Designing a nanobody against a Thermosulfurimonas nucleotidyltransferase domain-containing protein

A surface that mixes hydrophobic and charged side chains poses a chemical problem: a binder must cover the greasy parts without leaving nearby charges cut off from both water and a partner. The target here, a nucleotidyltransferase domain-containing protein from Thermosulfurimonas, presents such a surface to a 120-residue nanobody. All structures and binding outcomes below are computed predictions, not experimental findings.

Target sequence: MVAPREIQNVEDLREFLRRFVLGRRVRIYLFGSRARGDSTETSDVDLALEGPPEEVRRLLVELSEICEESCLPQKVDLVDLNLVEESFRQRVRKEGILWAP

Starting nanobody: QVQLQESGGGLVQAGGSLRLSCAASGSFTKVYNWGWYRQAPGKQRELVAHSEDDGSTEYADSVKGRFTISRDNAKNTVYLQMNSLKPEDTAVYYCNAAIELKSGPSVFYWGQGTQVTVSS

Predicted complex (target, then binder):
Amino acid sequence: MVAPREIQNVEDLREFLRRFVLGRRVRIYLFGSRARGDSTETSDVDLALEGPPEEVRRLLVELSEICEESCLPQKVDLVDLNLVEESFRQRVRKEGILWAP
Amino acid sequence: QVQLQESGGGLVQAGGSLRLSCAASGSFTKVYNWGWYRQAPGKQRELVAHSEDDGSTEYADSVKGRFTISRDNAKNTVYLQMNSLKPEDTAVYYCNAAIELKSGPSVFYWGQGTQVTVSS
């Protein structure tokens, strides 16, 4: 698995995430300004995780730690789709970009 | 801007007790599911205790019977009562929560961490 310091940009993060969720029942969506196409280079990376509640909780902890140890200049916001209103969940599914798997 | 801030850490002798607090501040409407995690040097963060919005709780096996998670929703604060502390409990303790923003989704937040050191 790629060492966290090798994650230096948004594209590195996307590639890492595809491998990170292999064999797991979790999907990761990009949402927010980057998904809408109105972001800048410095915009946050908004990620939403969908899957069984305990597994999502565990992966959020793991991802948070990896992002903190990475060389990403952007802030990564992590959202548990089990803990949002249904309307927001549907918006992510409709407007988000599936990044992993 | 939303923040979580832990307090109550420190140095304590084995067998002693500490109470950790974590308060949410900033512009938000609701805090869901509080958690406490810890990280010892060279290890990954591990679950200590979790309190779901419906009142259910979960504890790591290593702390069951010794630690108690509780919450005060009016103060947007979660607590961790730690009794019968052991040197193995030495770690940085982090709180987390999913926090519903006033005009956005519930976003997952961590506190900055508070050091707990248990001497033998």
């Amino acid at each position: 698995m790629v060492a966290p310091r090798e994650i230096q940009n948004v594209e590195d993060l996307r590639e890492f995430l595809r491998r990170f969720v292999l064999g797991r029942r979790v999907r990761i969506y990009l949402f927010g300004s980057r998904a809408r196409g109105d972001s800048t280079e410095t915009s946050d990376v908004d990620l939403a995780l969908e899957g069984p509640p305990e597994e999502v909780r565990r992966l959020l902890v793991e991802l948070s730690e990896i992002c903190e140890e990475s060389c990403l200049p952007q802030k990564v916001d992590l959202v548990d789709l089990n803990l949002v209103e249904e309307s927001f969940r549907q918006r992510v599914r409709k407007e988000g970009i599936l990044w992993a798997p | 801007q939303v923040q979580l801030q832990e307090s109550g850490g420190g140095l304590v002798q084995a067998g002693g007790s500490l109470r950790l607090s974590c308060a949410a501040s900033g512009s938000f409407t609701k805090v869901y599911n509080w958690g406490w995690y810890r990280q010892a040097p060279g290890k990954q963060r591990e679950l200590v205790a979790h309190s779901e919005d419906d009142g259910s709780t979960e504890y790591a096996d290593s702390v069951k019977g010794r630690f108690t998670i509780s919450r005060d929703n009016a103060k947007n604060t979660v607590y961790l009562q730690m009794n019968s502390l052991k040197p193995e409990d030495t770690a940085v303790y982090y709180c987390n929560a999913a926090i519903e923003l006033k005009s956005g989704p519930s976003v997952f937040y961590w506190g900055q961490g508070t050091q707990v050191t248990v001497s033998s």

Residues are numbered sequentially along each chain, not by an antibody scheme. Each trial is made from, and compared with, the parent, meaning the best design so far.

Trial 1. Does A98D favour binding or disfavour it? Prediction: it favours binding, and the substitution is carried forward. The starting nanobody cannot be placed reliably on the target. With aspartate at this CDR3 position, it settles into a pose where D98 forms a salt bridge with target R57 and rests against target L83. A charge pair that alanine cannot offer plausibly helps to locate the binder.

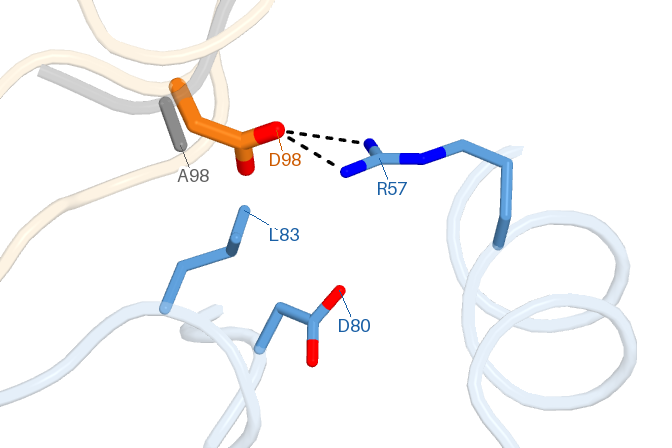
A98D near target R57, D80 and L83, with the old side chain gray, the new one orange and target residues blue. Only one of the repeated predictions is pictured each time, with dashes for its possible hydrogen bonds; some don't hold up in repeat predictions, and the text doesn't count them.

Trial 2. Does N33D/V107T bring about stronger binding than the parent's? Prediction: no, binding weakens greatly. In the parent, CDR1 residue N33 grazes target R57 and L83, while CDR3 residue V107 lies against target D77. The variant has no dependable pose, so its contacts cannot be read. Both substitutions add polarity, but neither can be blamed alone.

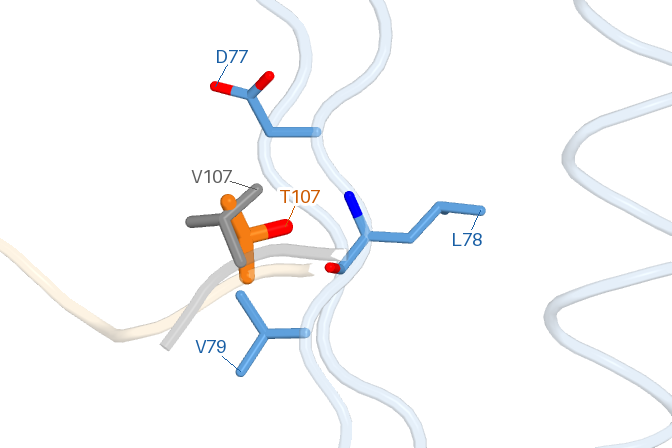
V107T near target D77, L78 and V79, with the variant laid onto the parent's pose.

Trial 3. What happens to binding with F28I/T29I? Prediction: it improves greatly, and both isoleucines join the parent. Neither CDR1 position keeps a lasting contact with the target before or after, so direct contacts do not explain the gain. An effect on loop shape is possible.

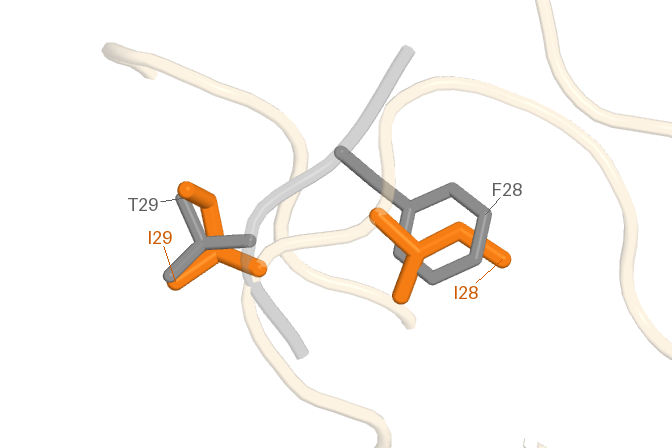
F28I/T29I, with no target residue close enough to be drawn.

Trial 4. Does E52W/S106T weaken the interaction with the target? Prediction: yes, severely. In CDR2, E52 trades its salt bridge with target R57 for tryptophan packing, and binder H50 loses contact with that arginine. In CDR3, T106 keeps serine's hydrogen bond to the backbone of target L83 and adds packing there, while binder R45 gains a backbone hydrogen bond with target E65. The lost charge pair may outweigh these additions, though the substitutions are not tested separately.

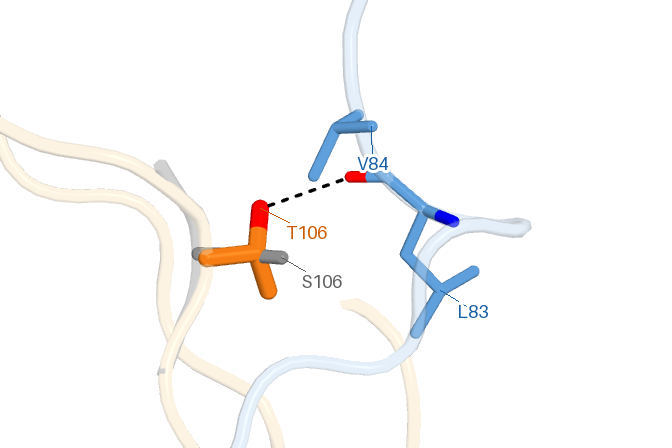
S106T beside target L83 and V84.

Trial 5. Does P105Y favour binding or disfavour it? Prediction: it strongly disfavours binding. In CDR3, P105 sits on a hydrophobic patch formed by target F31, V79 and F88. Tyrosine keeps F31 and F88 but exchanges V79 for target R91, and the binder adopts a different pose. Its long, hydroxyl-tipped side chain may fit the original arrangement poorly.

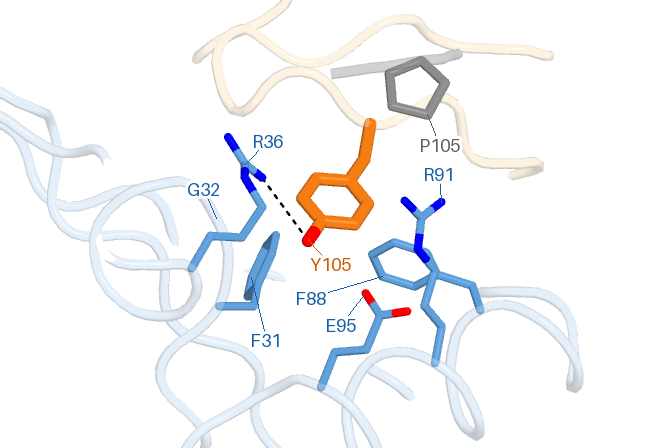
P105Y near target F31, G32, R36, F88, R91 and E95, with the parent laid onto the new pose.

Trial 6. Does D98M/S106V give stronger binding than the parent's? Prediction: no, binding is much weaker. In this parent, D98 simply leans on target L83, whereas methionine also reaches target L60 and D80. Binder V106 touches target L83 and V84 but lacks the hydroxyl that bonded to the L83 backbone. Extra packing apparently fails to make up for the polar groups removed.

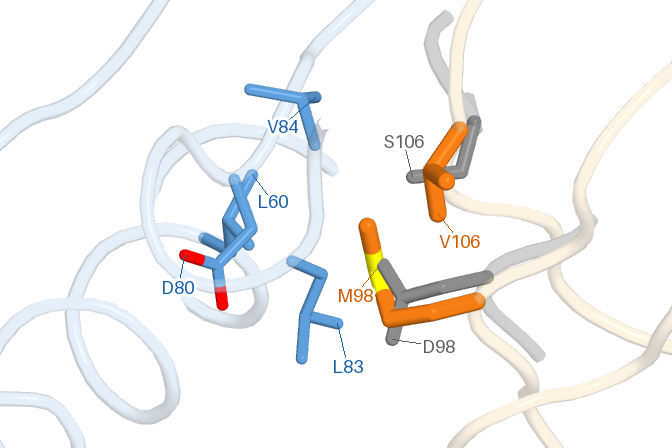
D98M/S106V among target L60, D80, L83 and V84.

Trial 7. What happens to binding if we go with D98G/S106A? Prediction: it gets far weaker. The parent's D98 contact and S106 hydrogen bond both involve target L83, and with these side chains trimmed, no convincing pose emerges. Glycine may also loosen CDR3, but the share of each substitution is unknown.

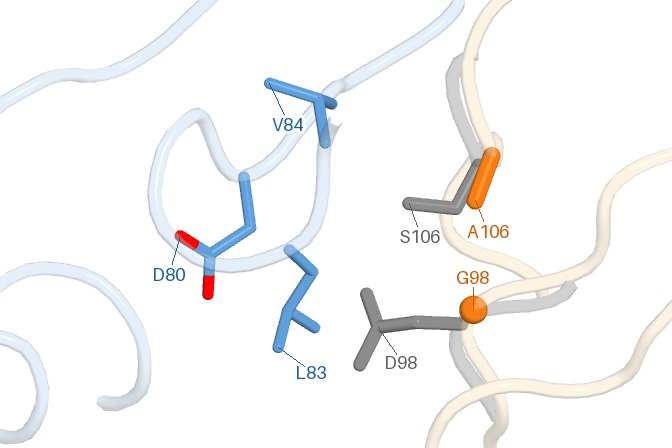
D98G/S106A near target D80, L83 and V84.

Trial 8. Does N33D/S106P weaken the interaction? Prediction: no, the interaction tightens, and this variant becomes the parent. Where N33 only brushed target L83, D33 packs against it and forms a salt bridge with target R57. Binder P106 gives up the hydrogen bond to L83 and rests on target V84. Elsewhere, binder F108 gains packing with target L78, and binder E58 is no longer near the like-charged target E54. Better charge pairing and a stiffer CDR3 could both contribute. N33D also appears in trial 2, so a losing pair need not condemn each member.

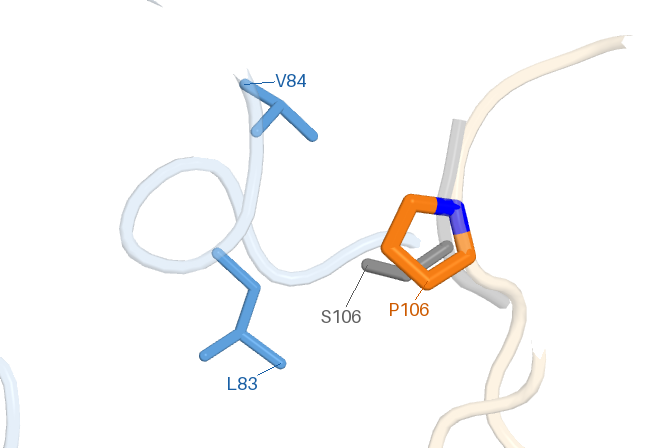
S106P beside target L83 and V84.

Trial 9. Does V107I/Y109L favour binding or disfavour it? Prediction: it disfavours binding. In CDR3, I107 meets target D77 as valine did, while L109 loses tyrosine's faint contact with target K75. Binder P106 and F108 lose their packing on target V84 and L78 respectively, and binder E58 again approaches target E54. The cost may come from disturbing neighbouring contacts.

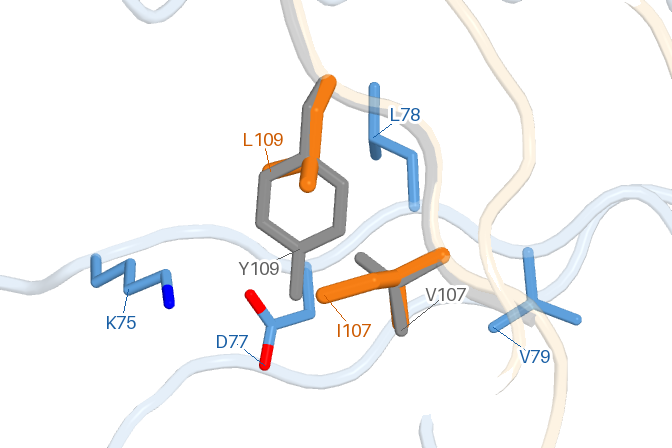
V107I/Y109L near target K75, D77, L78 and V79.

Trial 10. Does F108W/Y109Q bring about stronger binding than the parent's? Prediction: no, binding weakens sharply. In CDR3, F108 nestles among target L60, V61, S64 and L78, and its backbone hydrogen-bonds to that of L78. The variant sits differently, with W108 against target E50, G51 and P52 and a backbone hydrogen bond to target R93. Binder Q109 loses the light contact with target K75. Tryptophan may be too bulky for phenylalanine's place, although its effect is not isolated.

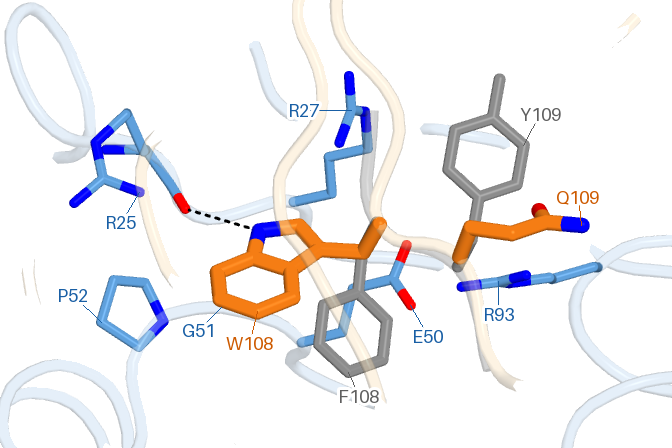
F108W/Y109Q near target R25, R27, E50, G51, P52 and R93, with the parent laid onto the new pose.

Trial 11. What happens to binding with P105F? Prediction: it is roughly unchanged, and the parent keeps proline. Phenylalanine covers the same target residues, F31, V79 and F88, so an aromatic ring seems acceptable here. This points to tyrosine's hydroxyl as the difficulty in trial 5, with the caution that the parent has changed since.

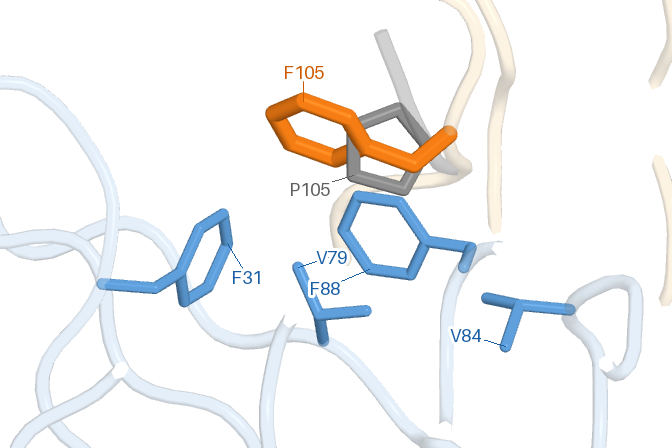
P105F among target F31, V79, V84 and F88.

Trial 12. Does P106V weaken the interaction? Prediction: yes, it does. Valine and proline both lie against target V84, so the contacts leave the loss unexplained. Proline's ring restricts the backbone and may hold CDR3 in a useful shape.

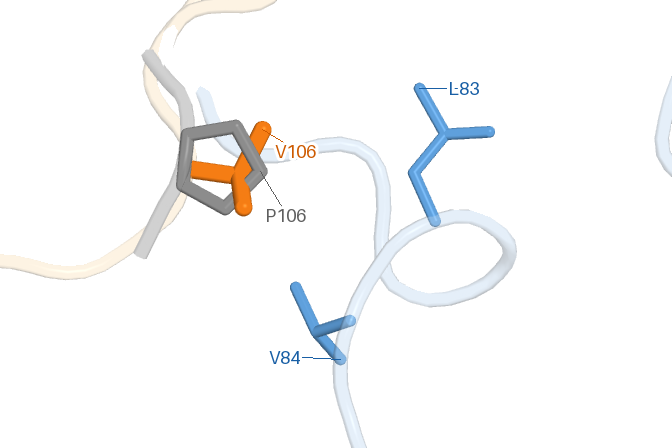
P106V beside target L83 and V84.

Trial 13. Does P106D favour binding or disfavour it? Prediction: it disfavours binding heavily. Proline's contact with target V84 gives way to a complex that cannot be modelled with confidence. Aspartate removes the ring and would put a charge beside a hydrophobic side chain, which may be why it fares worse than valine.

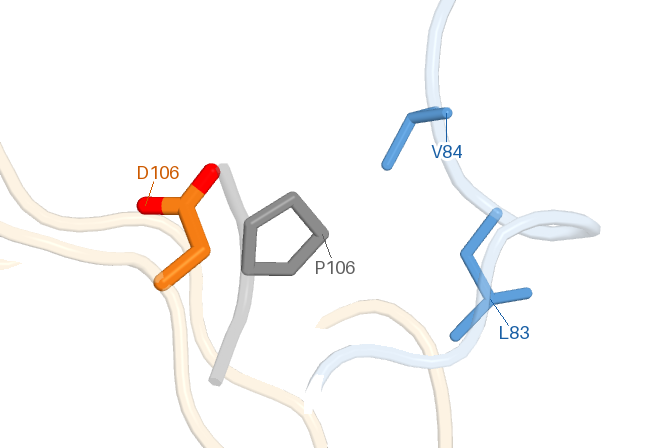
P106D near target L83 and V84, with the variant laid onto the parent's pose.

Trial 14. Does D98E give stronger binding than the parent's? Prediction: no, much weaker binding results. In this parent, D98 and D33 both pair with target R57. Glutamate keeps the contact with target L83, but both salt bridges disappear, as does packing by binder P106 on target V84 and binder F108 on target L60. Binder E58 takes up R57 while nearing target E54. The charge is unchanged, so the extra methylene probably upsets the geometry.

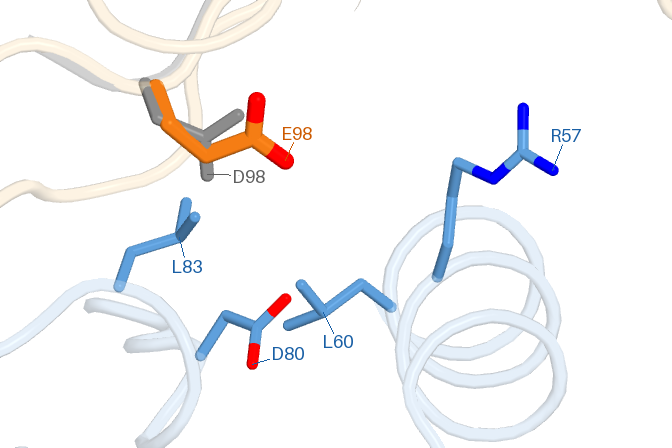
D98E near target R57, L60, D80 and L83.

Trial 15. What happens to binding if we go with D33N/D98A? Prediction: it falls steeply. These starting residues cannot form salt bridges with target R57 and only skim target L83, and binder P106 leaves target V84. Binder E52 and E58 pair with R57 instead, which suggests that supplying it with just any acid is not enough.

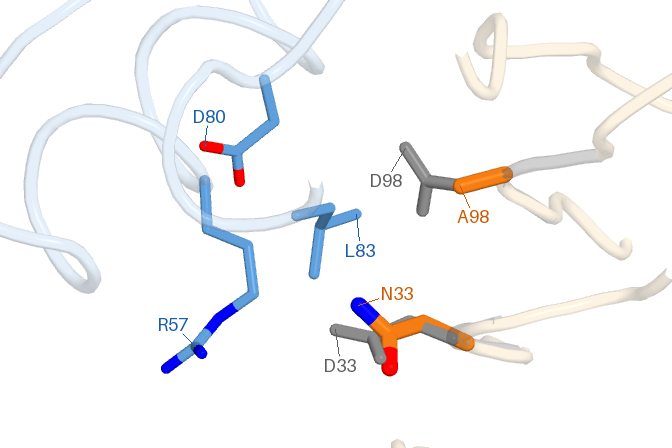
D33N/D98A near target R57, D80 and L83.

Trial 16. Does D33N/D98H weaken the interaction? Prediction: no, it is essentially unaffected, and the parent stays. The aspartate salt bridges and the contact of binder P106 with target V84 are again lost, and binder E58 pairs with target R57, close to target E54. This time, however, N33 packs against target L83, and H98 against target L60 and L83. Only position 98 differs from trial 15, so histidine accounts for the recovery, perhaps by filling space that alanine leaves empty.

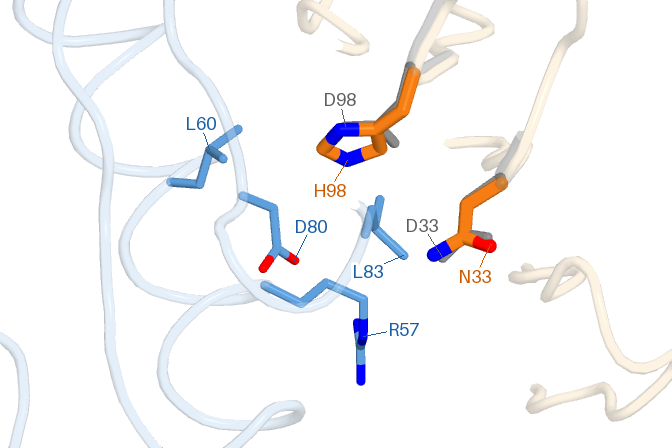
D33N/D98H near target R57, L60, D80 and L83.

Trial 17. Does D98Q/P106T favour binding or disfavour it? Prediction: it disfavours binding by a wide margin. Binder Q98 lies against target V79 and D80 and hydrogen-bonds to the backbone of target D80 and L83, while T106 still meets target V84. However, binder positions 33 and 98 yield target R57 to binder E58, and binder E58 and E100 sit near target E54 and E85 respectively. Altered charge pairing, repulsion and the loss of proline could each contribute.

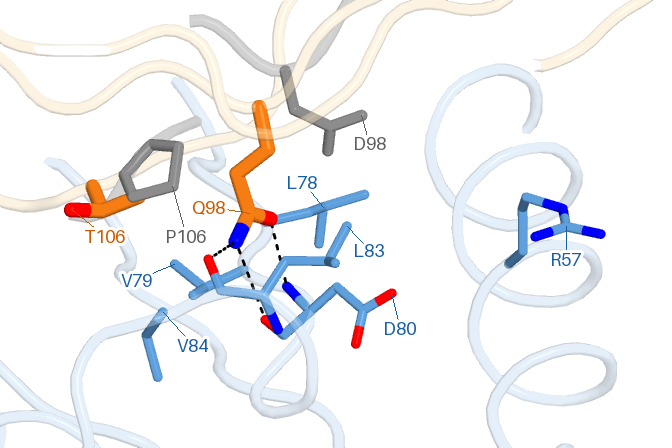
D98Q/P106T among target R57, L78, V79, D80, L83 and V84.

The best design overall comes from trial 8 and carries F28I/T29I/N33D/A98D/S106P. It is predicted to bind far better than the start, with a confidently modelled interface.

Final nanobody: QVQLQESGGGLVQAGGSLRLSCAASGSIIKVYDWGWYRQAPGKQRELVAHSEDDGSTEYADSVKGRFTISRDNAKNTVYLQMNSLKPEDTAVYYCNADIELKSGPPVFYWGQGTQVTVSS

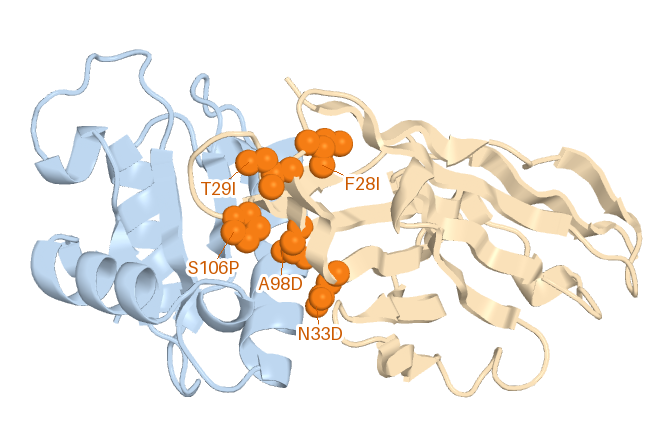
The final complex, with the target pale blue, the binder pale orange and side chains that differ from the start as orange spheres.

The predictions favour short acidic side chains at binder positions 33 and 98, pairing with target R57 while covering target L83 alongside binder Y32. Fit seems to matter as well as charge, since N33 with H98 does about as well, whereas E98 does much worse. They also favour the isoleucine pair at 28 and 29, although it makes no steady contact.

Further along CDR3, the predictions favour proline or phenylalanine at 105 for target F31, V79 and F88, and proline at 106 beside target V84. The preferred design keeps V107 against target D77, and F108 among target L60, V61, S64 and L78, with its backbone bonded to L78. Framework residues, never substituted here, complete the modelled interface: Y37 covers target V61, R45 pairs with target E65, and W110 meets target V61, S64 and E68, hydrogen-bonding to S64.

The predictions count against tyrosine at 105, valine or aspartate at 106, and the pairs V107I/Y109L and F108W/Y109Q. Variants that add packing or hydrogen bonds while displacing existing interactions often fare worse, so a new contact is best judged together with what is lost around it.